Side-chain chemistry of a minibinder for a putative bacterial zinc protease

This site asks a binder to cover exposed nonpolar side chains while accommodating the charged groups and backbone hydrogen-bonding groups around them. The target is a bacterial putative ATP-dependent zinc protease domain-containing protein, possibly a single domain of it, and the binder has 69 residues. All structures and effects reported here are computed predictions, not measurements.

Target sequence: MAAKKRDLKVIGRLEPINFPEWDLYGIDAKIDTGAYTSSLHCHHIKPVQKDEGEYVRFNLLDPSHETYNDKLFELPIHRKKVVKSSNGSREERFIVKTKVQLFDRLLTAELSLTDRSEMRYPVLVGRKLINGRFLVDVSQKYLSEKEIKEQT

Starting binder: SDLHSAERRFNYYLNMYQYLDARLANGGEPDDENDAFADYSVAQLEELRRENLEKAREYLAERRRAAAQ

A model of the two together, with the target as the first chain:
């Protein structure tokens, strides 16, 4: 799956990502070339069965954005994945889809919901979003904001 | 803060305008198979471009007001 027709922009190791369907803007995303699927740091992750299908409820866990931690989200489950936790038990992880804006790309993204204290950033952007779209410069941060300030 | 919130929204809407402007310059054709607006018509893209430009102007003014003491 390849993004084409535009030169690949350089992005830093940390960039803002926007969630227009959730009215959340400027959320810190670590660009993580070691991961394939992007992840969203969440809390209170619970599946809910509805007449139209299975949904997942969660709160976004982001200490830097005072209003985001109390929002309750409820989205259709796109996919389930069983992973093995560090204590050897099996856990289900839920994957949801939503529109994201990262730099000049408006994309439907898949996000794996995780409630792990070791995540330092609310979002990890994996290779599925990076491949064919961006070149990563690990020496830089917030290049998207720098570019906008230079244009305005 | 109000300044940072206005700045983040301005950045979003400006990037949206630029994205839509590029789509329309290419006849409305998406250049990414995962494009979030792949199914939008030219008319829908034109309306979105207008709306996002208006929002960008609104938040630019708000950013300027929040920066002034």
């Amino acid at each position: 799956m390849a993004a084409k027709k535009r030169d690949l922009k350089v992005i830093g190791r940390l960039e803002p990502i926007n969630f227009p369907e959730w009215d959340l803007y400027g959320i810190d995303a670590k660009i993580d070339t070691g991961a394939y699927t992007s992840s969203l740091h969440c809390h209170h992750i619970k599946p809910v069965q509805k007449d139209e299908g299975e949904y997942v409820r969660f709160n976004l866990l982001d200490p830097s954005h005072e209003t985001y931690n109390d929002k309750l989200f409820e989205l259709p489950i796109h996919r389930k994945k069983v992973v093995k936790s560090s204590n050897g038990s099996r856990e289900e992880r839920f994957i949801v889809k939503t529109k994201v804006q990262l730099f000049d790309r408006l994309l439907t993204a898949e996000l794996s919901l995780t409630d792990r204290s070791e995540m330092r950033y609310p979002v990890l952007v994996g290779r599925k979003l990076i491949n064919g779209r961006f070149l990563v410069d690990v020496s830089q941060k917030y290049l998207s904001e720098k570019e906008i300030k230079e244009q305005t | 803060s109000d300044l940072h919130s206005a700045e983040r929204r301005f950045n979003y809407y400006l990037n949206m305008y630029q994205y839509l402007d590029a789509r329309l310059a290419n006849g409305g054709e998406p250049d990414d198979e995962n494009d979030a607006f792949a199914d939008y018509s030219v008319a829908q893209l034109e309306e979105l471009r207008r709306e996002n430009l208006e929002k960008a102007r609104e938040y630019l003014a708000e950013r300027r007001r929040a920066a002034a003491q």

The binder's first helix lies across target Tyr25, Gln101 and Ile148. The loop that follows runs along the target strand bearing Leu106 and brings aspartates to target Arg6, Arg105 and Arg133. Each trial modifies the current lead, initially this starting design, and substitutions carry forward only where stated.

1. Phe10 to Leu with Met16 to Asn is predicted to be strongly unfavorable for binding. Binder Phe10 rests against target Thr152 and binder Met16 against target Leu106, whereas their replacements only graze the target. Binder Tyr19 also leaves Leu106, so lost nonpolar coverage is a plausible cause.

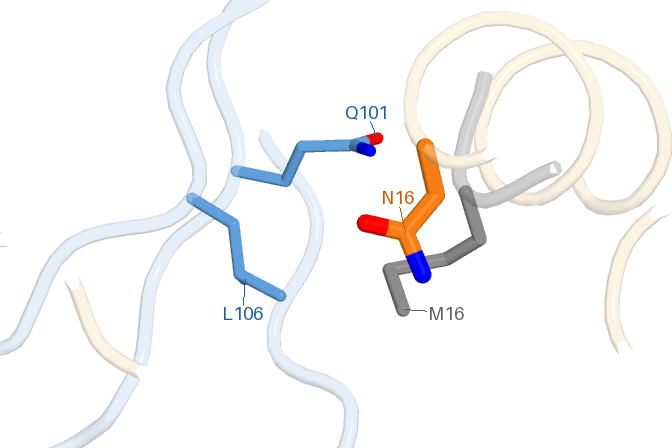
Met16 to Asn near target Gln101 and Leu106, with the old side chain gray, the new one orange and target residues blue. These views use one predicted model apiece and draw its polar contacts as dashes; the text follows the consensus of the predictions, so the two can differ.

2. As for Ala36 to Gln with Phe37 to Leu, the binder is predicted to bind far worse. The glutamine adds hydrogen bonds to the backbone of target Val100 and Leu107, but the leucine loses the ring's contact with target Lys99. Binder Asn34 also loses its backbone bond to target Thr108, suggesting a less well seated loop.

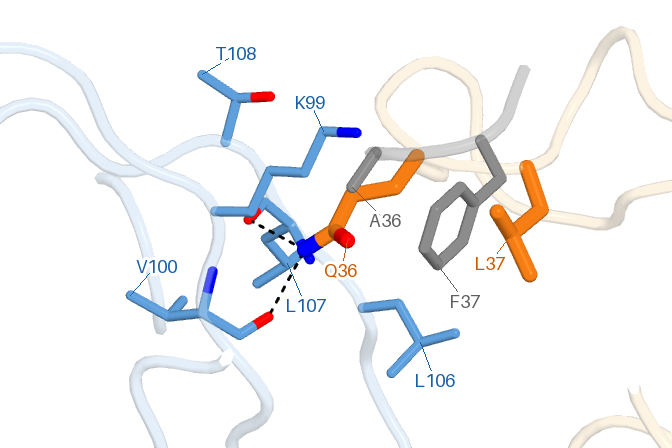
Ala36 to Gln and Phe37 to Leu near target Lys99, Val100 and Leu106 to Thr108.

3. The variant with Glu7 to Asp and Tyr12 to Thr seems, by prediction, to bind much less strongly than the current lead. Binder Glu7 has no steady partner, while Tyr12 nestles among target Asn18, Pro20, Tyr25 and Gln101. Threonine may be too small for that surface, although the variant cannot be placed reliably.

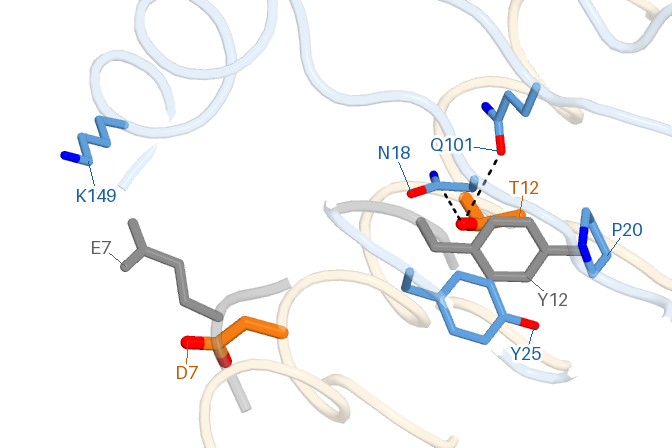
Tyr12 to Thr and Glu7 to Asp with target Pro20, Tyr25, Gln101 and Lys149.

4. Predicted binding strength for Tyr12 to Phe with Glu33 to Phe is far lower than for the current lead. One substitution removes a hydroxyl at the interface, and the other replaces a loop charge that has no steady target contact. The bound arrangement is uncertain, so contacts cannot explain the loss.

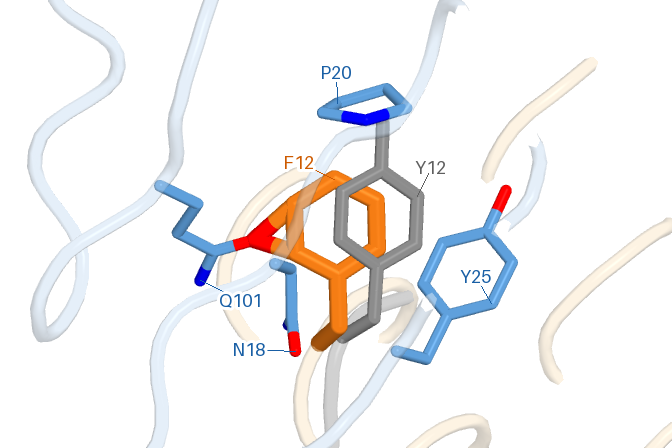
Tyr12 to Phe with target Asn18, Pro20, Tyr25 and Gln101.

5. Arg9 to Tyr with Asn34 to Asp has a strongly unfavorable computed effect on binding. In the lead, Arg9 pairs with target Asp23, and Asn34 bonds through its backbone to target Thr108. Tyrosine cannot form that salt bridge, but without a dependable complex the cause remains open.

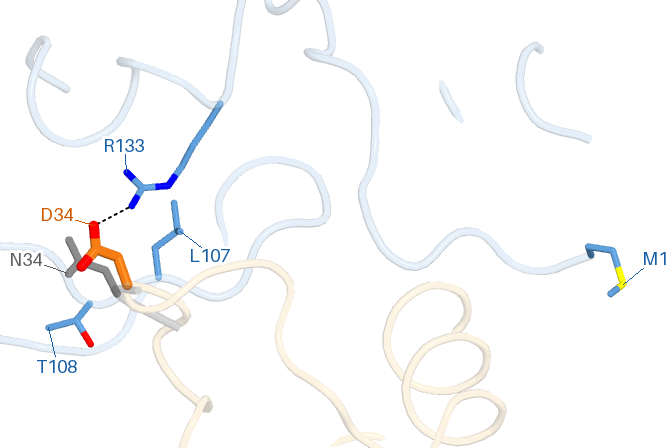
Asn34 to Asp with target Leu107, Thr108 and Arg133.

6. With Arg8 to Lys and Ala36 to Leu, the binder is expected to bind far worse. Binder Arg8 donates a hydrogen bond to the backbone of target Tyr25, and binder Ala36 sits against target Lys99, Leu106 and Leu107. Lysine may miss that bond, or leucine may crowd the strand, but the variant's placement is too doubtful to tell.

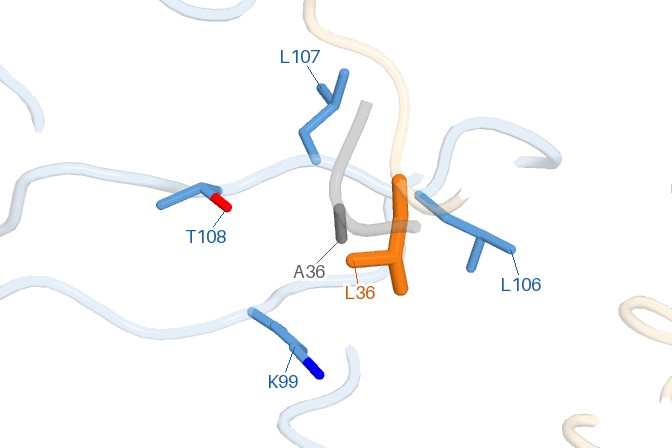
Ala36 to Leu with target Lys99, Leu106 and Leu107.

7. The variant with Asn11 to Arg and Asn34 to Asp is modelled as binding much less strongly than the current lead. The arginine keeps contact with target Ile148 and pairs with target Glu145, while the aspartate keeps the backbone bond to target Thr108 and pairs with target Arg133. Binder Phe37 leaves target Lys99, which hardly explains so large a decline.

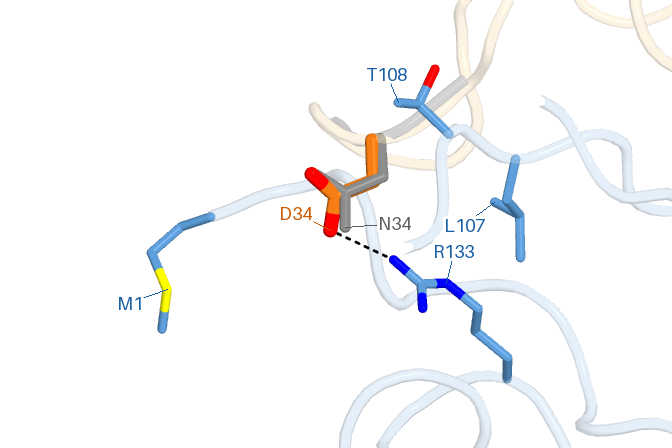
Asn34 to Asp near target Thr108 and Arg133.

8. Predicted binding strength for Asn15 to Leu with Asn34 to Asp is higher than for the current lead, and both substitutions carry forward. Binder Asn15 touches only target Gln101, whereas leucine also reaches target Phe103 and Ile148, plausibly burying nonpolar surface. Binder Asp34 again pairs with target Arg133. Because trial 7 shares that salt bridge, the contrast between these trials points to binder positions 11 and 15.

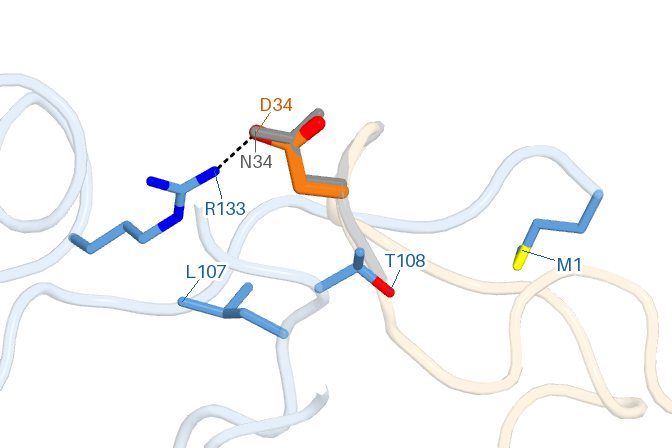
Asn34 to Asp near target Leu107, Thr108 and Arg133.

9. Asn26 to Thr with Ala36 to Arg is predicted to be highly unfavorable for binding. Binder Asn26 only brushes target Ala3 and Lys4, while binder Ala36 fits against the strand. A long cation beside target Lys99 could bring crowding and repulsion, though no reliable complex is available to confirm this.

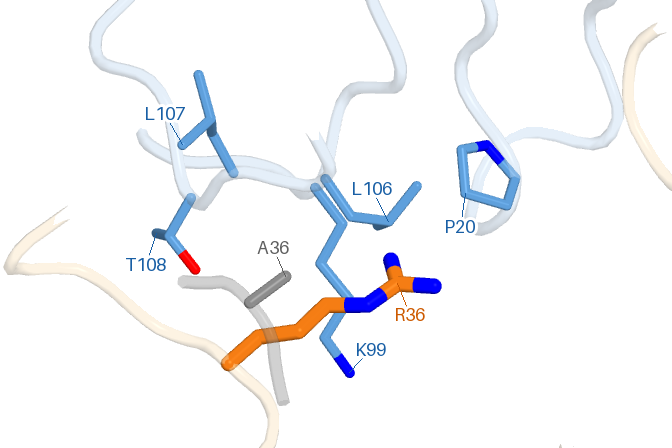
Ala36 to Arg, laid onto the earlier design's pose, with target Lys99, Leu106 and Leu107.

10. As for Ala36 to Gly with Tyr40 to His, modelled binding ends up far worse. Glycine gives up alanine's packing and its backbone bond to target Leu106, and histidine loses a faint contact with target Lys99. The salt bridge from binder Asp34 disappears too. Removing the methyl group may leave the loop too flexible.

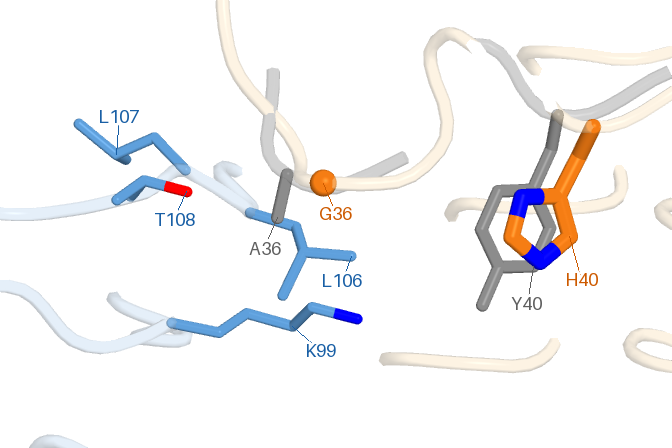
Ala36 to Gly and Tyr40 to His with target Lys99, Leu106 and Leu107.

11. The variant with Glu29 to Gly and Asp35 to Glu is expected to bind much less strongly than the current lead. Binder Glu29 touches target Ala3, and binder Asp35 skims target Leu106 and Leu107. These modest contacts explain little, and the variant has no trustworthy placement. A change in loop shape is one possibility.

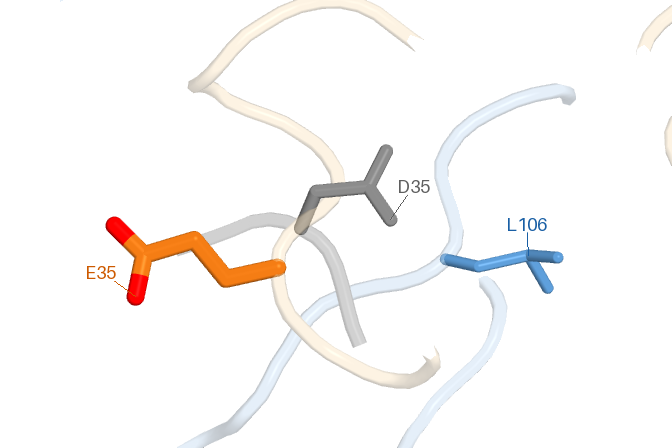
Asp35 to Glu with target Leu106.

12. Computed binding strength for Tyr12 to His with Asp32 to Gln is far below that of the current lead. Histidine offers a smaller, more polar ring to target Pro20 and Tyr25, and neutral glutamine cannot retain the salt bridges to target Arg105 and Arg133. Either change could matter, but the new contacts are uncertain.

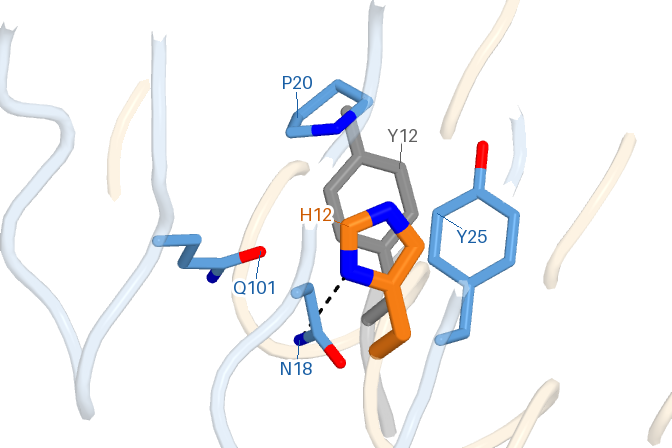
Tyr12 to His with target Asn18, Pro20, Tyr25 and Gln101.

13. Leu14 to Met with Phe37 to Ser has a strongly unfavorable predicted effect on binding. Methionine settles against target Ile148, which the leucine only grazes, but serine loses the ring's contacts with target Lys99 and Leu106. The backbone bond to target Thr108 goes as well, as in trial 2, suggesting that the ring helps position the loop.

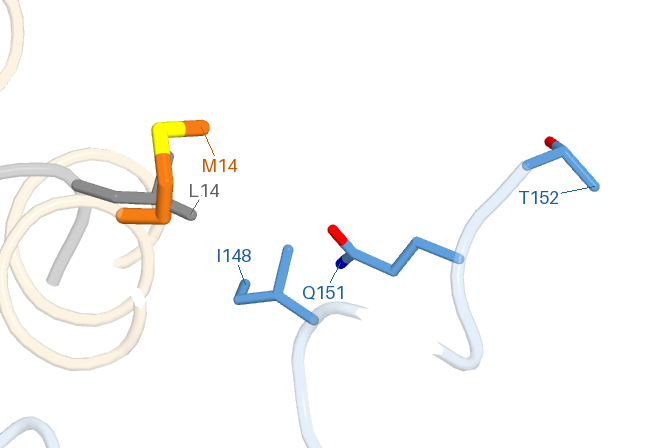
Leu14 to Met near target Ile148, Gln151 and Thr152.

14. With Arg9 to Leu and Asn26 to Trp, the binder is predicted to bind far worse. Leucine stays against target Tyr25 but cannot pair with target Asp23, while tryptophan makes firmer contact with target Lys4. Binder Asp31 stops packing against target Arg6, and binder Asp32 loses its bridge to target Arg105, so a disturbed loop may contribute.

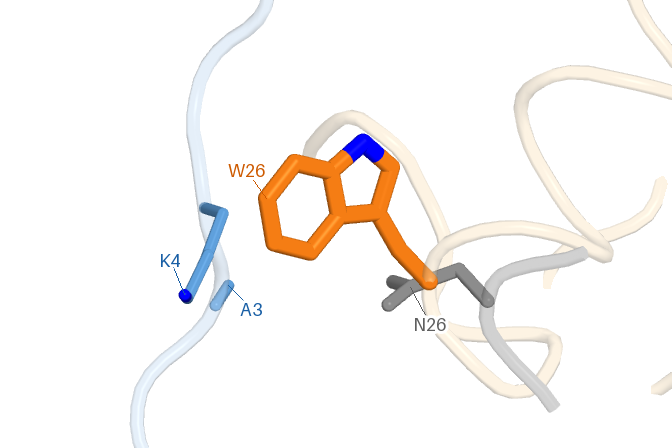
Asn26 to Trp near target Ala3 and Lys4.

15. The variant with Arg9 to Lys and Tyr12 to Phe seems, by prediction, to bind more strongly than the current lead, and both substitutions carry forward. Phenylalanine retains all of tyrosine's contacts, and lysine stays against target Tyr25 without the bridge to target Asp23. Binder Asp31 gains a backbone hydrogen bond to target Lys5. The contacts do not clearly explain the gain, but the hydroxyl and that bridge appear dispensable here, which casts suspicion on Glu33 to Phe in trial 4.

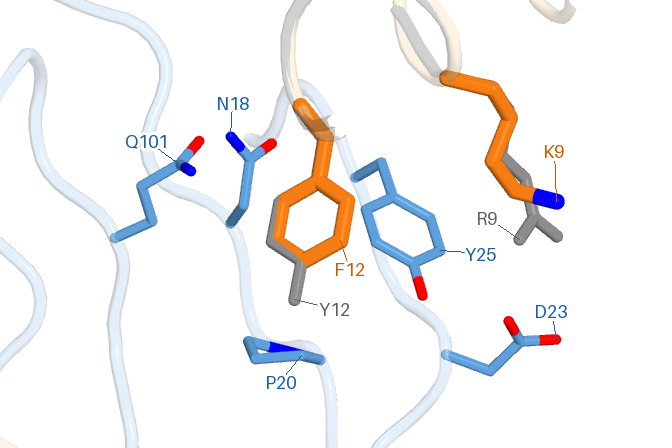
Tyr12 to Phe and Arg9 to Lys near target Pro20, Asp23, Tyr25 and Gln101.

16. Predicted binding strength for Arg8 to Thr with Phe37 to Trp is far lower than for the current lead. Threonine still touches target Tyr25 but loses arginine's bond to that residue's backbone, along with the packing at target Gly26 and the salt bridge to target Glu66. Tryptophan adds contact with target Lys99, apparently without making up for these losses.

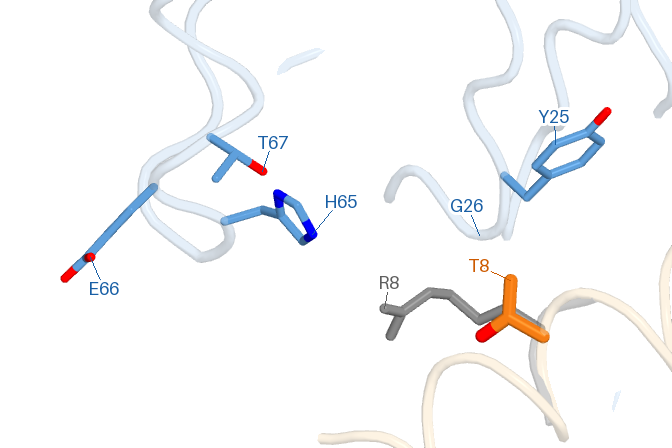
Arg8 to Thr with target Tyr25, Gly26, His65 and Glu66.

17. His4 to Glu with Ala36 to Val is predicted to be unfavorable for binding. Glutamate loses histidine's hydrogen bond to target Glu66 and may be repelled by it. Valine preserves alanine's contacts, yet binder Asp34 loses its backbone bond to target Thr108, perhaps because the branched side chain shifts the loop.

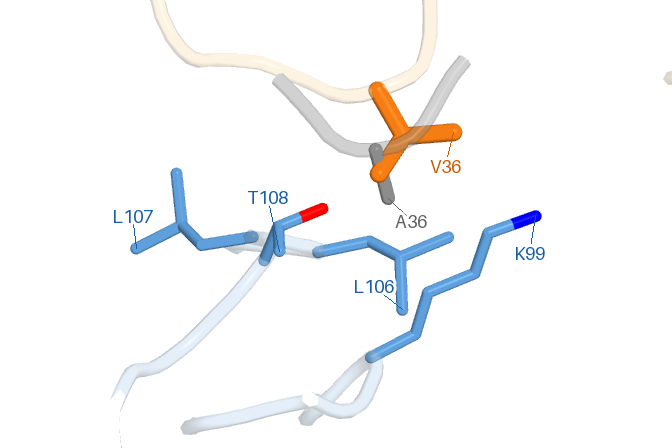
Ala36 to Val near target Lys99, Leu106 and Thr108.

18. As for Asn11 to Tyr with Ala36 to Val, computed binding ends up far worse. Tyrosine keeps contact with target Ile148 and adds target Lys149, and valine again keeps alanine's partners. However, binder Phe12 loses its backbone bond to target Gln101, binder Leu15 leaves that same residue, and binder Tyr19 leaves target Leu106. The added bulk may displace the helix.

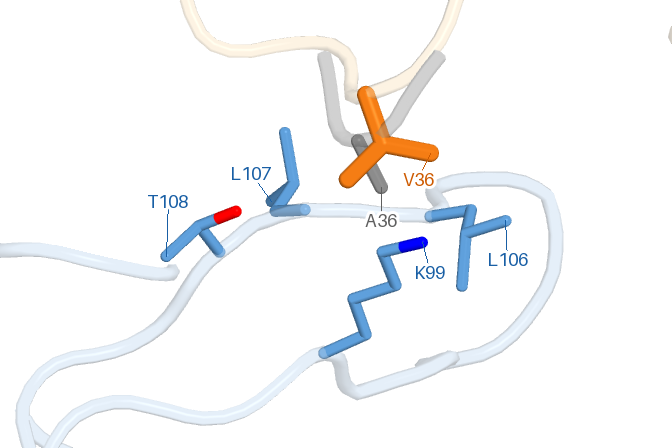
Ala36 to Val near target Lys99, Leu106 and Leu107.

19. The variant with Leu15 to Phe and Asp35 to Glu is predicted to bind much less strongly than the current lead. The ring exchanges leucine's contacts with target Phe103 and Ile148 for target Asp104 and Leu106, suggesting that it does not fit the same space. Hydrogen bonds to target Gln101 and Gln151 are lost, while the glutamate, like the aspartate before it, only skims the strand.

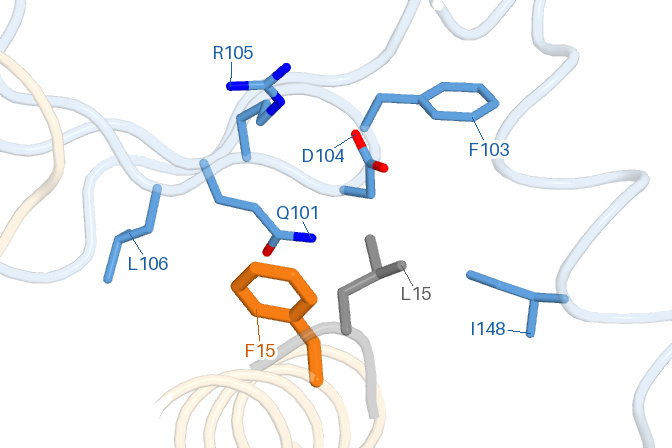
Leu15 to Phe with target Gln101, Phe103, Asp104, Leu106 and Ile148.

The best design by prediction is that of trial 15, which combines Arg9 to Lys, Tyr12 to Phe, Asn15 to Leu and Asn34 to Asp and has a confidently modelled interface.

Final binder: SDLHSAERKFNFYLLMYQYLDARLANGGEPDDEDDAFADYSVAQLEELRRENLEKAREYLAERRRAAAQ

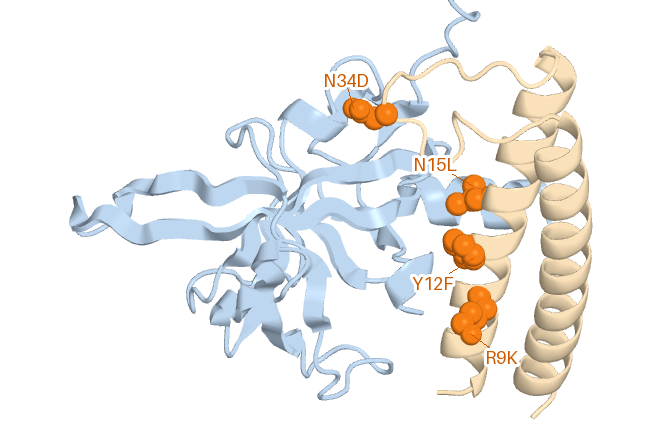
The final complex, with the target pale blue, the binder pale orange and side chains that differ from the start as orange spheres.

Because the substitutions come in pairs, preferences at single positions are inferences. On the binder's helix, the predictions favor phenylalanine at 12 against target Pro20 and Tyr25, leucine at 15 between target Phe103 and Ile148, and a nonpolar side chain at 16 over target Leu106. They also favor keeping binder Arg8 and His4 near target Glu66, with lysine acceptable at 9.

In the binder's loop, the predictions favor aspartates at 31, 32 and 34 facing the target's arginines, alanine at 36 and phenylalanine at 37, with the backbone bonds to target Leu106 and Thr108 intact. They argue against bulky residues at 11, an aromatic ring at 15, smaller polar residues at 12, and glycine or anything larger than alanine at 36. New contacts seldom seem worthwhile when they displace those that already seat the helix and loop.